# Nanobody changes against a dinitrogenase iron-molybdenum cofactor biosynthesis domain-containing protein

The target is a dinitrogenase iron-molybdenum cofactor biosynthesis domain-containing protein from a Deltaproteobacteria bacterium.

Target sequence: MVGKMSETVVAIPEFNGIVAPRLDCASKIIIAHLQNGQIKDKQELNLNNVNPYQLIGILTEKGVQKVICYHLCRRDWYSLRANGIEVMARISGNVEEILKNLAAGKLSTSNAIPFWRKGTDGICRGKGRSRRGRRGRRWEQD

Starting nanobody binder, numbered sequentially along the chain: QVQLQESGGGLVQAGGSLRLSCAASGSTSGIDGMGWYRQAPGKQREFVAISLPDIINYAGSVKGRFTISRDNAKNTVYLQMNSLEPEDTAVYYCNVFNMLADYWGQGTQVTVSA

Backbone model:
């Protein structure tokens, strides 16, 4: 245990106050600073014109240590972990309540629960953000 | 269940070197990543280095001075720390993970004196 309580910076994709169903489809992400058992600060980031590469850069610049989400595709998981950002998956519900529980040390950070089934669960769906400028908001590919 | 055994921390003069080791044992099949994080007093835990099957990556502050490597036969990850500076003083944590679980070492103290 450190001498002072450390600040923890987390990001949660959000829709109408609830954890978004998928990170790759989210239009908004909440970046929260947690310290001394409390939410110190929250920022809202619009993702509508942010591609996956830009998102990683923003999260890194803002010092995000963890992404808390329900579902994410393999590309996003790999990109987050390759940049040292931890992932807590299969978390759902009210974002404010999740942040309060995490700040109070009541949300487990270790998990052996299977994350992905084989098949399409790991395939990304977000598209309209591609630099190719293709028509659809097709996930993965047109 | 995976058990982690860290070694190699200690006190060193600025400009010196240390090598950290972290050996994973137990149910080690399926490990994807092995890496290092650190936490200085009063600061948030920060990323240092990560090794995934196809990628090795470093925090900008240590790039060029620190080198991560793995011995997959021993399920061991190393961190070679050269040209150490006082700002590298921290508790260094080993991290081992796959898509199902994260495991963390107990941490080892590295102190770099001026």

All structures and binding effects here are computed predictions, and experiments might show something different.

## Contacts along the target's helix and loop

What does I50Y do in the binder's CDR2, where I50 rests against target A82?

Prediction: Binding is expected to weaken greatly, so the starting design remains the reference for comparison. The variant has no reliable placement on the target, possibly because tyrosine is too bulky for the space beside the helix.

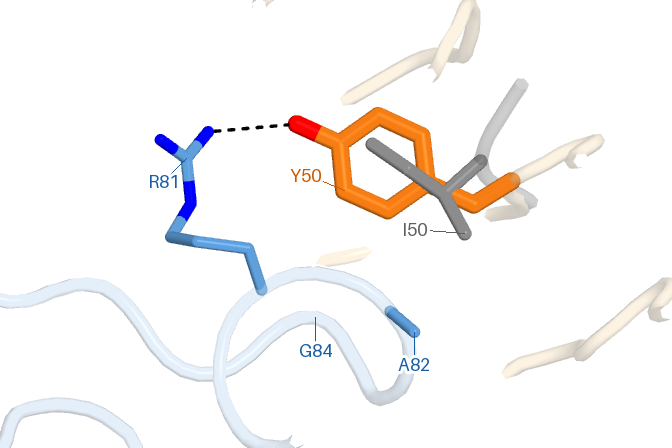
Binder change I50Y near target R81, A82 and G84, with the old side chain gray, the new one orange and target residues blue. Only one of the repeated predictions is pictured each time, with dashes for its possible hydrogen bonds; the description keeps to bonds found in a majority of the models.

Binder L52 in CDR2 touches target Y78 and A82, while in CDR3, M99 meets target W77 and W116 and L100 meets target P114. How does L52G+M99I+L100N fare?

Prediction: The combination is predicted to diminish binding and is dropped. G52 makes no lasting contact, I99 keeps only target W116, and N100 just grazes target I113. Reduced hydrophobic packing is a likely cause, though no single change can be blamed.

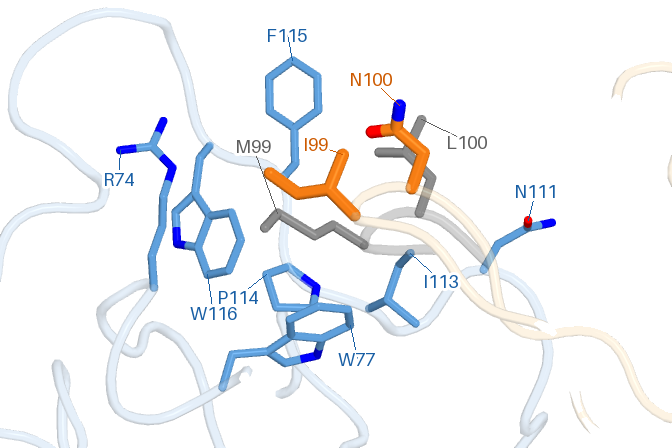
Binder changes M99I+L100N near target W77, I113, P114 and W116.

At the base of CDR3, binder N95 hydrogen-bonds to target R81. What follows from N95W?

Prediction: A large predicted loss follows, and N95 stays. No dependable bound structure emerges. Tryptophan lacks the amide oxygen that can accept a hydrogen bond from arginine, and its rings may also crowd the site.

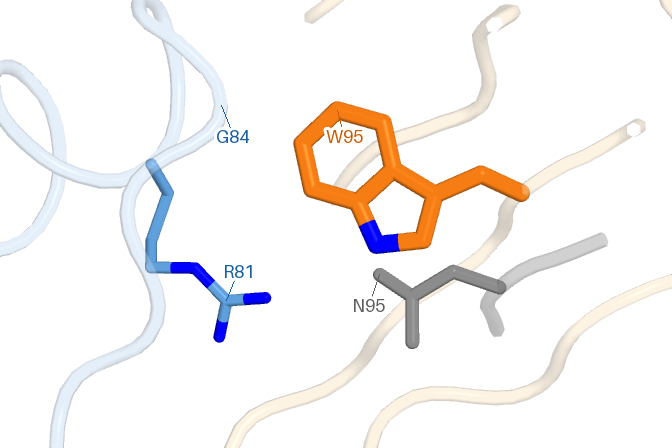
Binder change N95W beside target R81 and G84.

In CDR2, binder N57 hydrogen-bonds to the backbone of target A82. In CDR3, D102 forms a salt bridge with target R81 but lies near the like charge of target E86. What is the effect of N57D+D102E?

Prediction: This variant is expected to be a much weaker binder and is set aside. Its position on the target is uncertain. Aspartate cannot donate a hydrogen bond as asparagine does, and the longer glutamate may misalign the salt bridge, so either change could contribute.

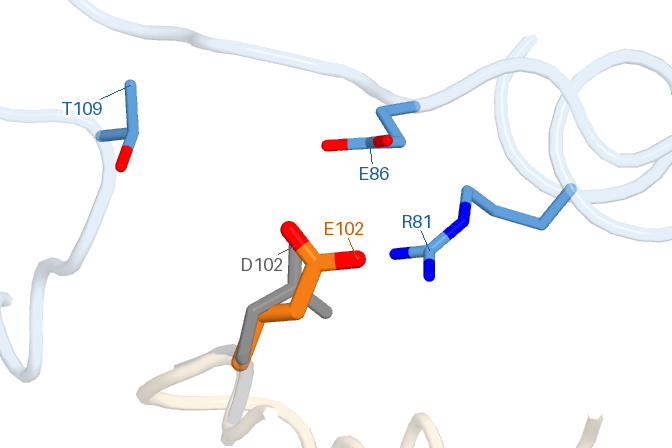
Binder change D102E, overlaid on the reference pose, with target R81, E86 and T109.

Binder L100 lies against P114 in a target loop. Does L100I alter binding?

Prediction: Predicted binding is essentially unchanged, and the reference keeps leucine. I100 only brushes target I113, which suggests that the contact with target P114 contributes little in this design.

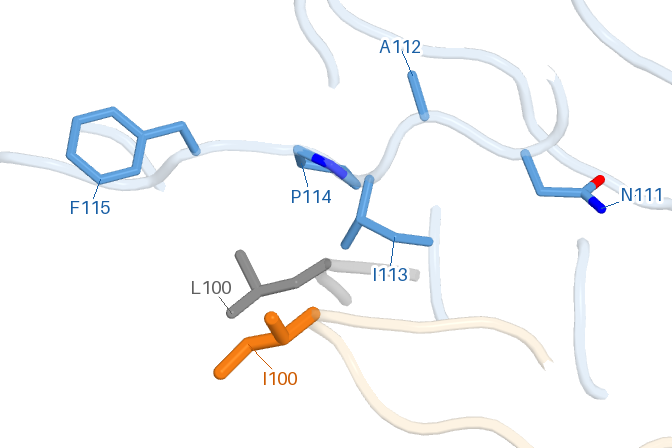
Binder change L100I beside the target loop from N111 to F115.

## CDR2, CDR3 and the helix around target Y78

Binder D54 in CDR2 makes only glancing contact with target Y78. What happens with D54W?

Prediction: The change is predicted to strengthen binding, and this variant becomes the reference. W54 packs against target Y78, which gains a hydrogen bond from binder D32 and loses its packing with binder L52. The broad aromatic surface may cover the tyrosine better, although the neighboring adjustments could also matter.

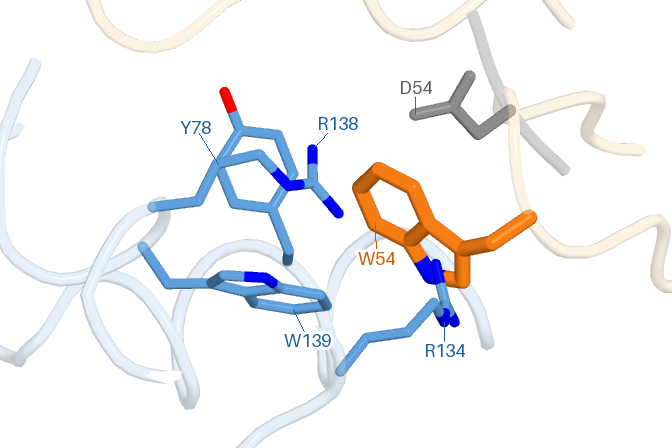
Binder change D54W with target Y78, R134, R138 and W139.

Binder M99 now touches target R74, Y78 and W116, and binder D102 pairs with target R81 while contacting target N111 and I113. Binder N57 still bonds to the backbone of target A82. How does N57Y+M99F+D102L compare?

Prediction: Binding is predicted to weaken sharply, so the reference stands. The complex cannot be modelled with confidence. Losing both a salt bridge and an amide hydrogen bond is a plausible cause, as is crowding by the new rings.

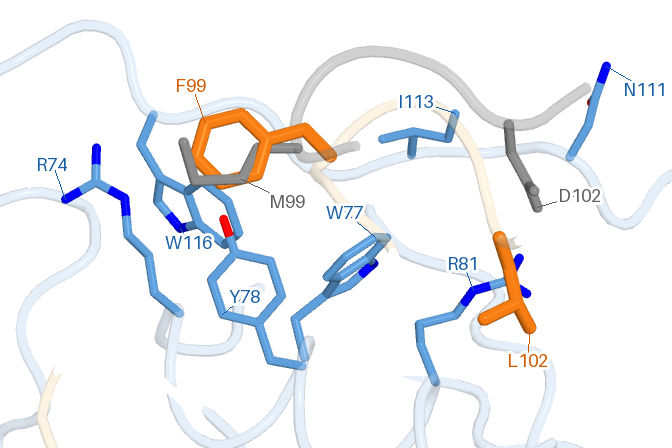
Binder changes M99F+D102L among target R74, Y78, R81, N111 and W116.

Binder L52 sits against target A82, binder I55 skims the same residue, and binder L100 lightly touches target I113. What comes of L52K+I55V+L100S?

Prediction: The result is a large predicted loss, and none of the changes is kept. With no trustworthy bound arrangement, the cause is unclear. Placing a charged lysine against a nonpolar patch while shortening other hydrophobic side chains may be costly.

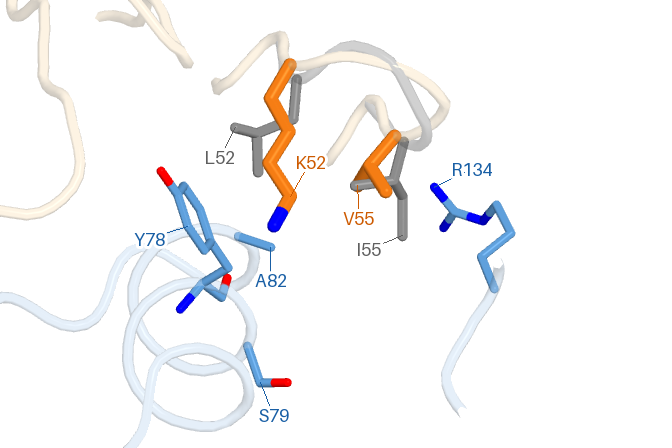
Binder changes L52K+I55V, superimposed on the reference pose, near target Y78, S79 and A82.

In CDR3, binder F97 nestles against target W77, Y78 and R81, while binder A101 just reaches target I113. What does F97D+A101M do?

Prediction: The pair is predicted to diminish binding severely and is discarded. D97 forms a salt bridge with target R81, and M101 lies against target N111 and I113. However, binder D102 loses its own bridge to that arginine, and binder W54 leaves target Y78. The new charge pair seems merely to replace an existing one, at the cost of aromatic packing.

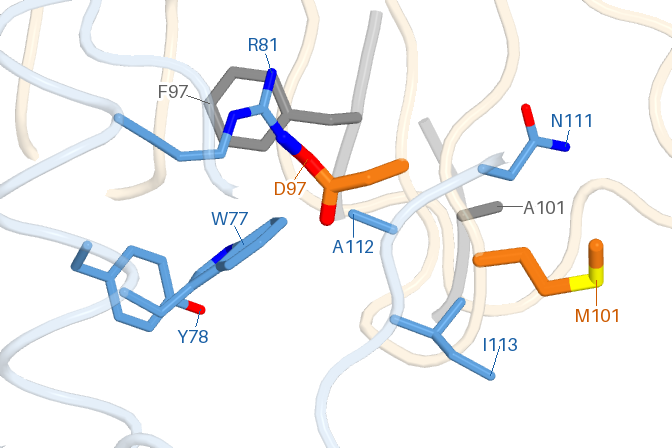
Binder changes F97D+A101M with target W77, Y78, R81, N111 and I113.

Binder I50 still contacts target A82. What is the outcome of I50E?

Prediction: A far weaker binder is expected, and I50 is retained. No convincing binding position is found. Burying a charge against alanine is probably unfavorable, and together with I50Y this suggests a site suited to a compact, nonpolar side chain.

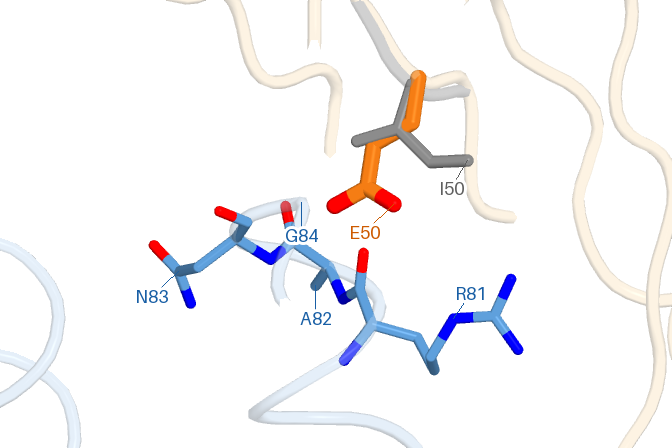
Binder change I50E, laid onto the reference pose, beside target R81, A82, N83 and G84.

## The binder loops facing target R74, W77 and Y78

In CDR1, binder D32 touches and hydrogen-bonds to target Y78, while A101 in CDR3 grazes target I113. How does D32Y+A101E perform?

Prediction: These changes are predicted to weaken binding and are not carried forward. Y32 lies against target W77 and Y78, but the hydrogen bond is gone, as is binder W54's packing on that tyrosine. E101 finds no stable partner. The new ring may compete with binder W54, though the added charge could also contribute.

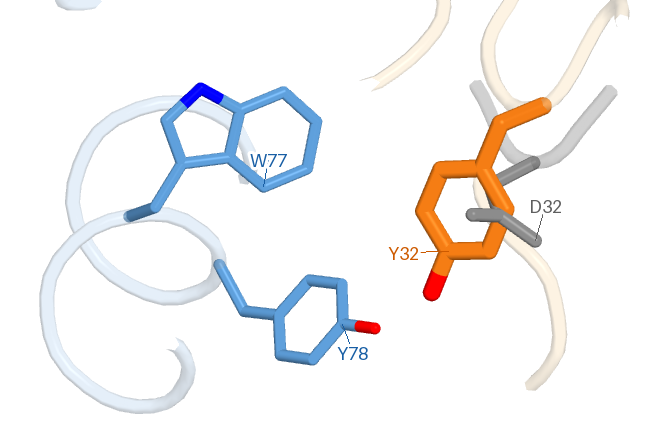
Binder change D32Y next to target W77 and Y78.

In CDR3, binder N98 has only faint contact with target W77 and Y78, and binder M99 rests on target R74, Y78 and W116. What about N98D+M99E?

Prediction: Binding is expected to stay about level, and the reference is unchanged. E99 forms a salt bridge with target R74 and still touches target W116. The backbones of D98 and E99 hydrogen-bond to target W77 and Y78, respectively. The cost of partly burying adjacent acids may offset these interactions.

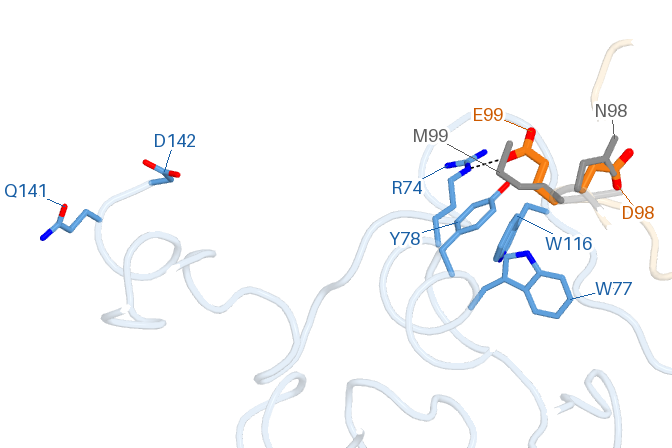
Binder changes N98D+M99E near target R74, W77, Y78 and W116.

The ring of binder F97 meets target W77, Y78 and R81. What happens when F97Y adds a hydroxyl?

Prediction: There is a large predicted loss, so phenylalanine stays. Y97 still meets target W77 and R81 but no longer Y78, and binder K43 loses contact with target S6. These differences do not fully explain so steep a drop, but the hydroxyl may fit poorly in a snug, nonpolar space.

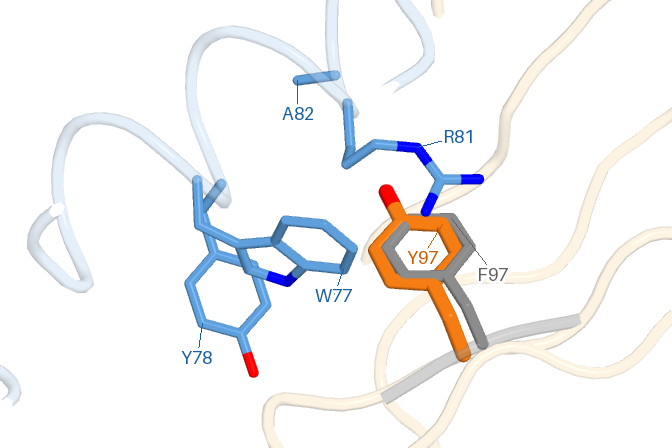
Binder change F97Y among target W77, Y78, R81 and A82.

With binder M99 against target R74, Y78 and W116, and binder A101 at the edge of target I113, what does M99E+A101V bring?

Prediction: The pair is predicted to boost binding and joins W54 in a new reference. E99 preserves methionine's packing, adds a salt bridge to target R74 and bonds through its backbone to target Y78. V101 only brushes target I113, and binder Q44 loses a backbone hydrogen bond to target S6. Charge pairing probably helps, but M99E brings no predicted gain alongside N98D, so the accompanying change seems to matter too.

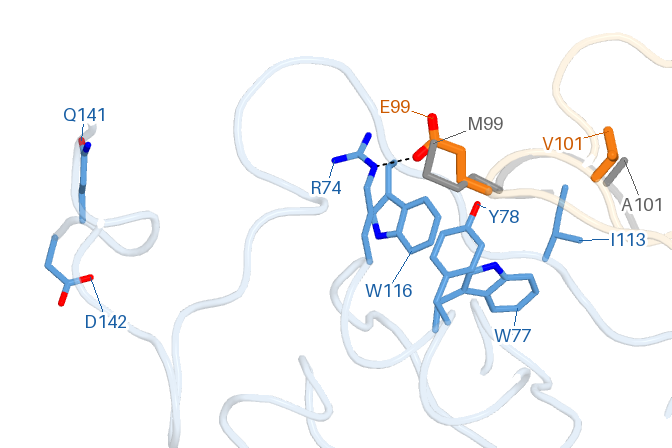
Binder changes M99E+A101V with target R74, Y78, I113 and W116.

In this reference, binder F97 contacts target W77, Y78 and R81, the backbone of binder N98 bonds to target W77, and binder L100 skims target I113. How does F97H+N98A+L100S fare?

Prediction: The variant is expected to bind much more weakly and is dropped. H97 touches target W77 and F115, A98 has no persistent contact, and S100 lies along target P114 to W116, hydrogen-bonding to that loop's backbone. Binder framework residue Y37 loses its hold on target G84 and E86. Replacing F97 is a likely contributor, given F97Y, but this variant cannot separate the changes.

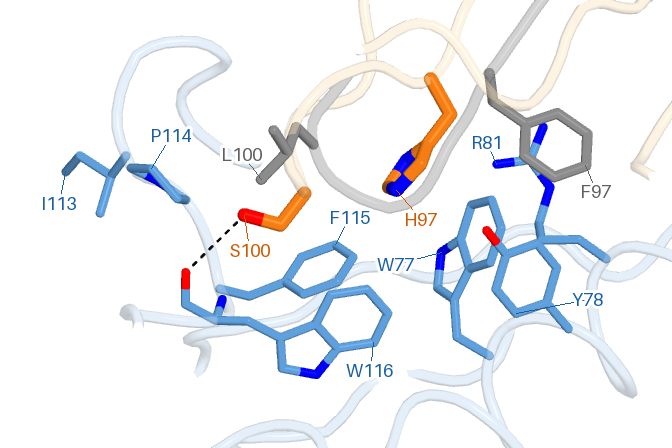
Binder changes F97H+L100S near target W77, R81, P114, F115 and W116.

Binder T28 in CDR1 has no regular contact with the target, binder W54 leans on target Y78, and binder N98 makes a backbone hydrogen bond to target W77. What results from T28I+W54D+N98S?

Prediction: A predicted gain makes this variant the reference. The nanobody shifts on the target, with the restored D54 bonding through its backbone to target Y78 and S98 settling against target I113. I28 stays out of steady contact. Binder D32 moves from target Y78 to W77, and binder F97 also leaves target Y78, while binder L52 and I55 gain packing on target R81 and A82, respectively. The new seating may make tryptophan unnecessary at position 54, but no single change can take the credit.

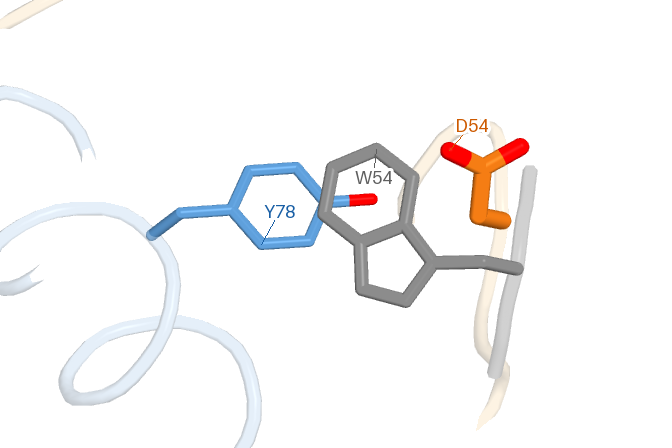
Binder change W54D beside target Y78.

## The whole interface

The best design carries T28I+N98S+M99E+A101V, with position 54 back to aspartate. It is expected to be a much stronger binder than the starting nanobody, and its interface is modelled with confidence.

Final sequence: QVQLQESGGGLVQAGGSLRLSCAASGSISGIDGMGWYRQAPGKQREFVAISLPDIINYAGSVKGRFTISRDNAKNTVYLQMNSLEPEDTAVYYCNVFSELVDYWGQGTQVTVSA

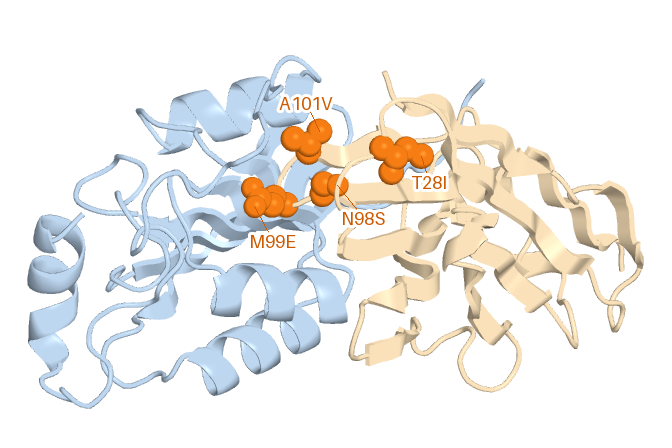
The final complex, with the target pale blue, the binder pale orange and side chains that differ from the start as orange spheres.

The predictions favor nonpolar packing on the target helix, flanked by polar anchors. Binder F97 covers target W77 and R81, while aliphatic binder residues I50, L52 and I55 surround target A82. Small amides suit binder positions 57 and 95, which bond to the backbone of target A82 and to target R81, respectively. Acids at binder positions 99 and 102 pair with target R74 and R81.

Beyond the helix, hydrophobic binder residues L100 and V101 meet the target loop from N111 to W116 in the final model. In the binder framework, Y37, R45, F47 and W104 engage target N83, G84 and E86, although no variant tests them.

The predictions disfavor bulk or charge at binder position 50, tryptophan at 95, and more polar replacements for F97, even tyrosine. Combinations that replace binder L52, N57 or D102 also bring predicted losses. Position 54 appears to depend on how the nanobody sits, and a new salt bridge looks most useful when the existing packing and charge pairs survive.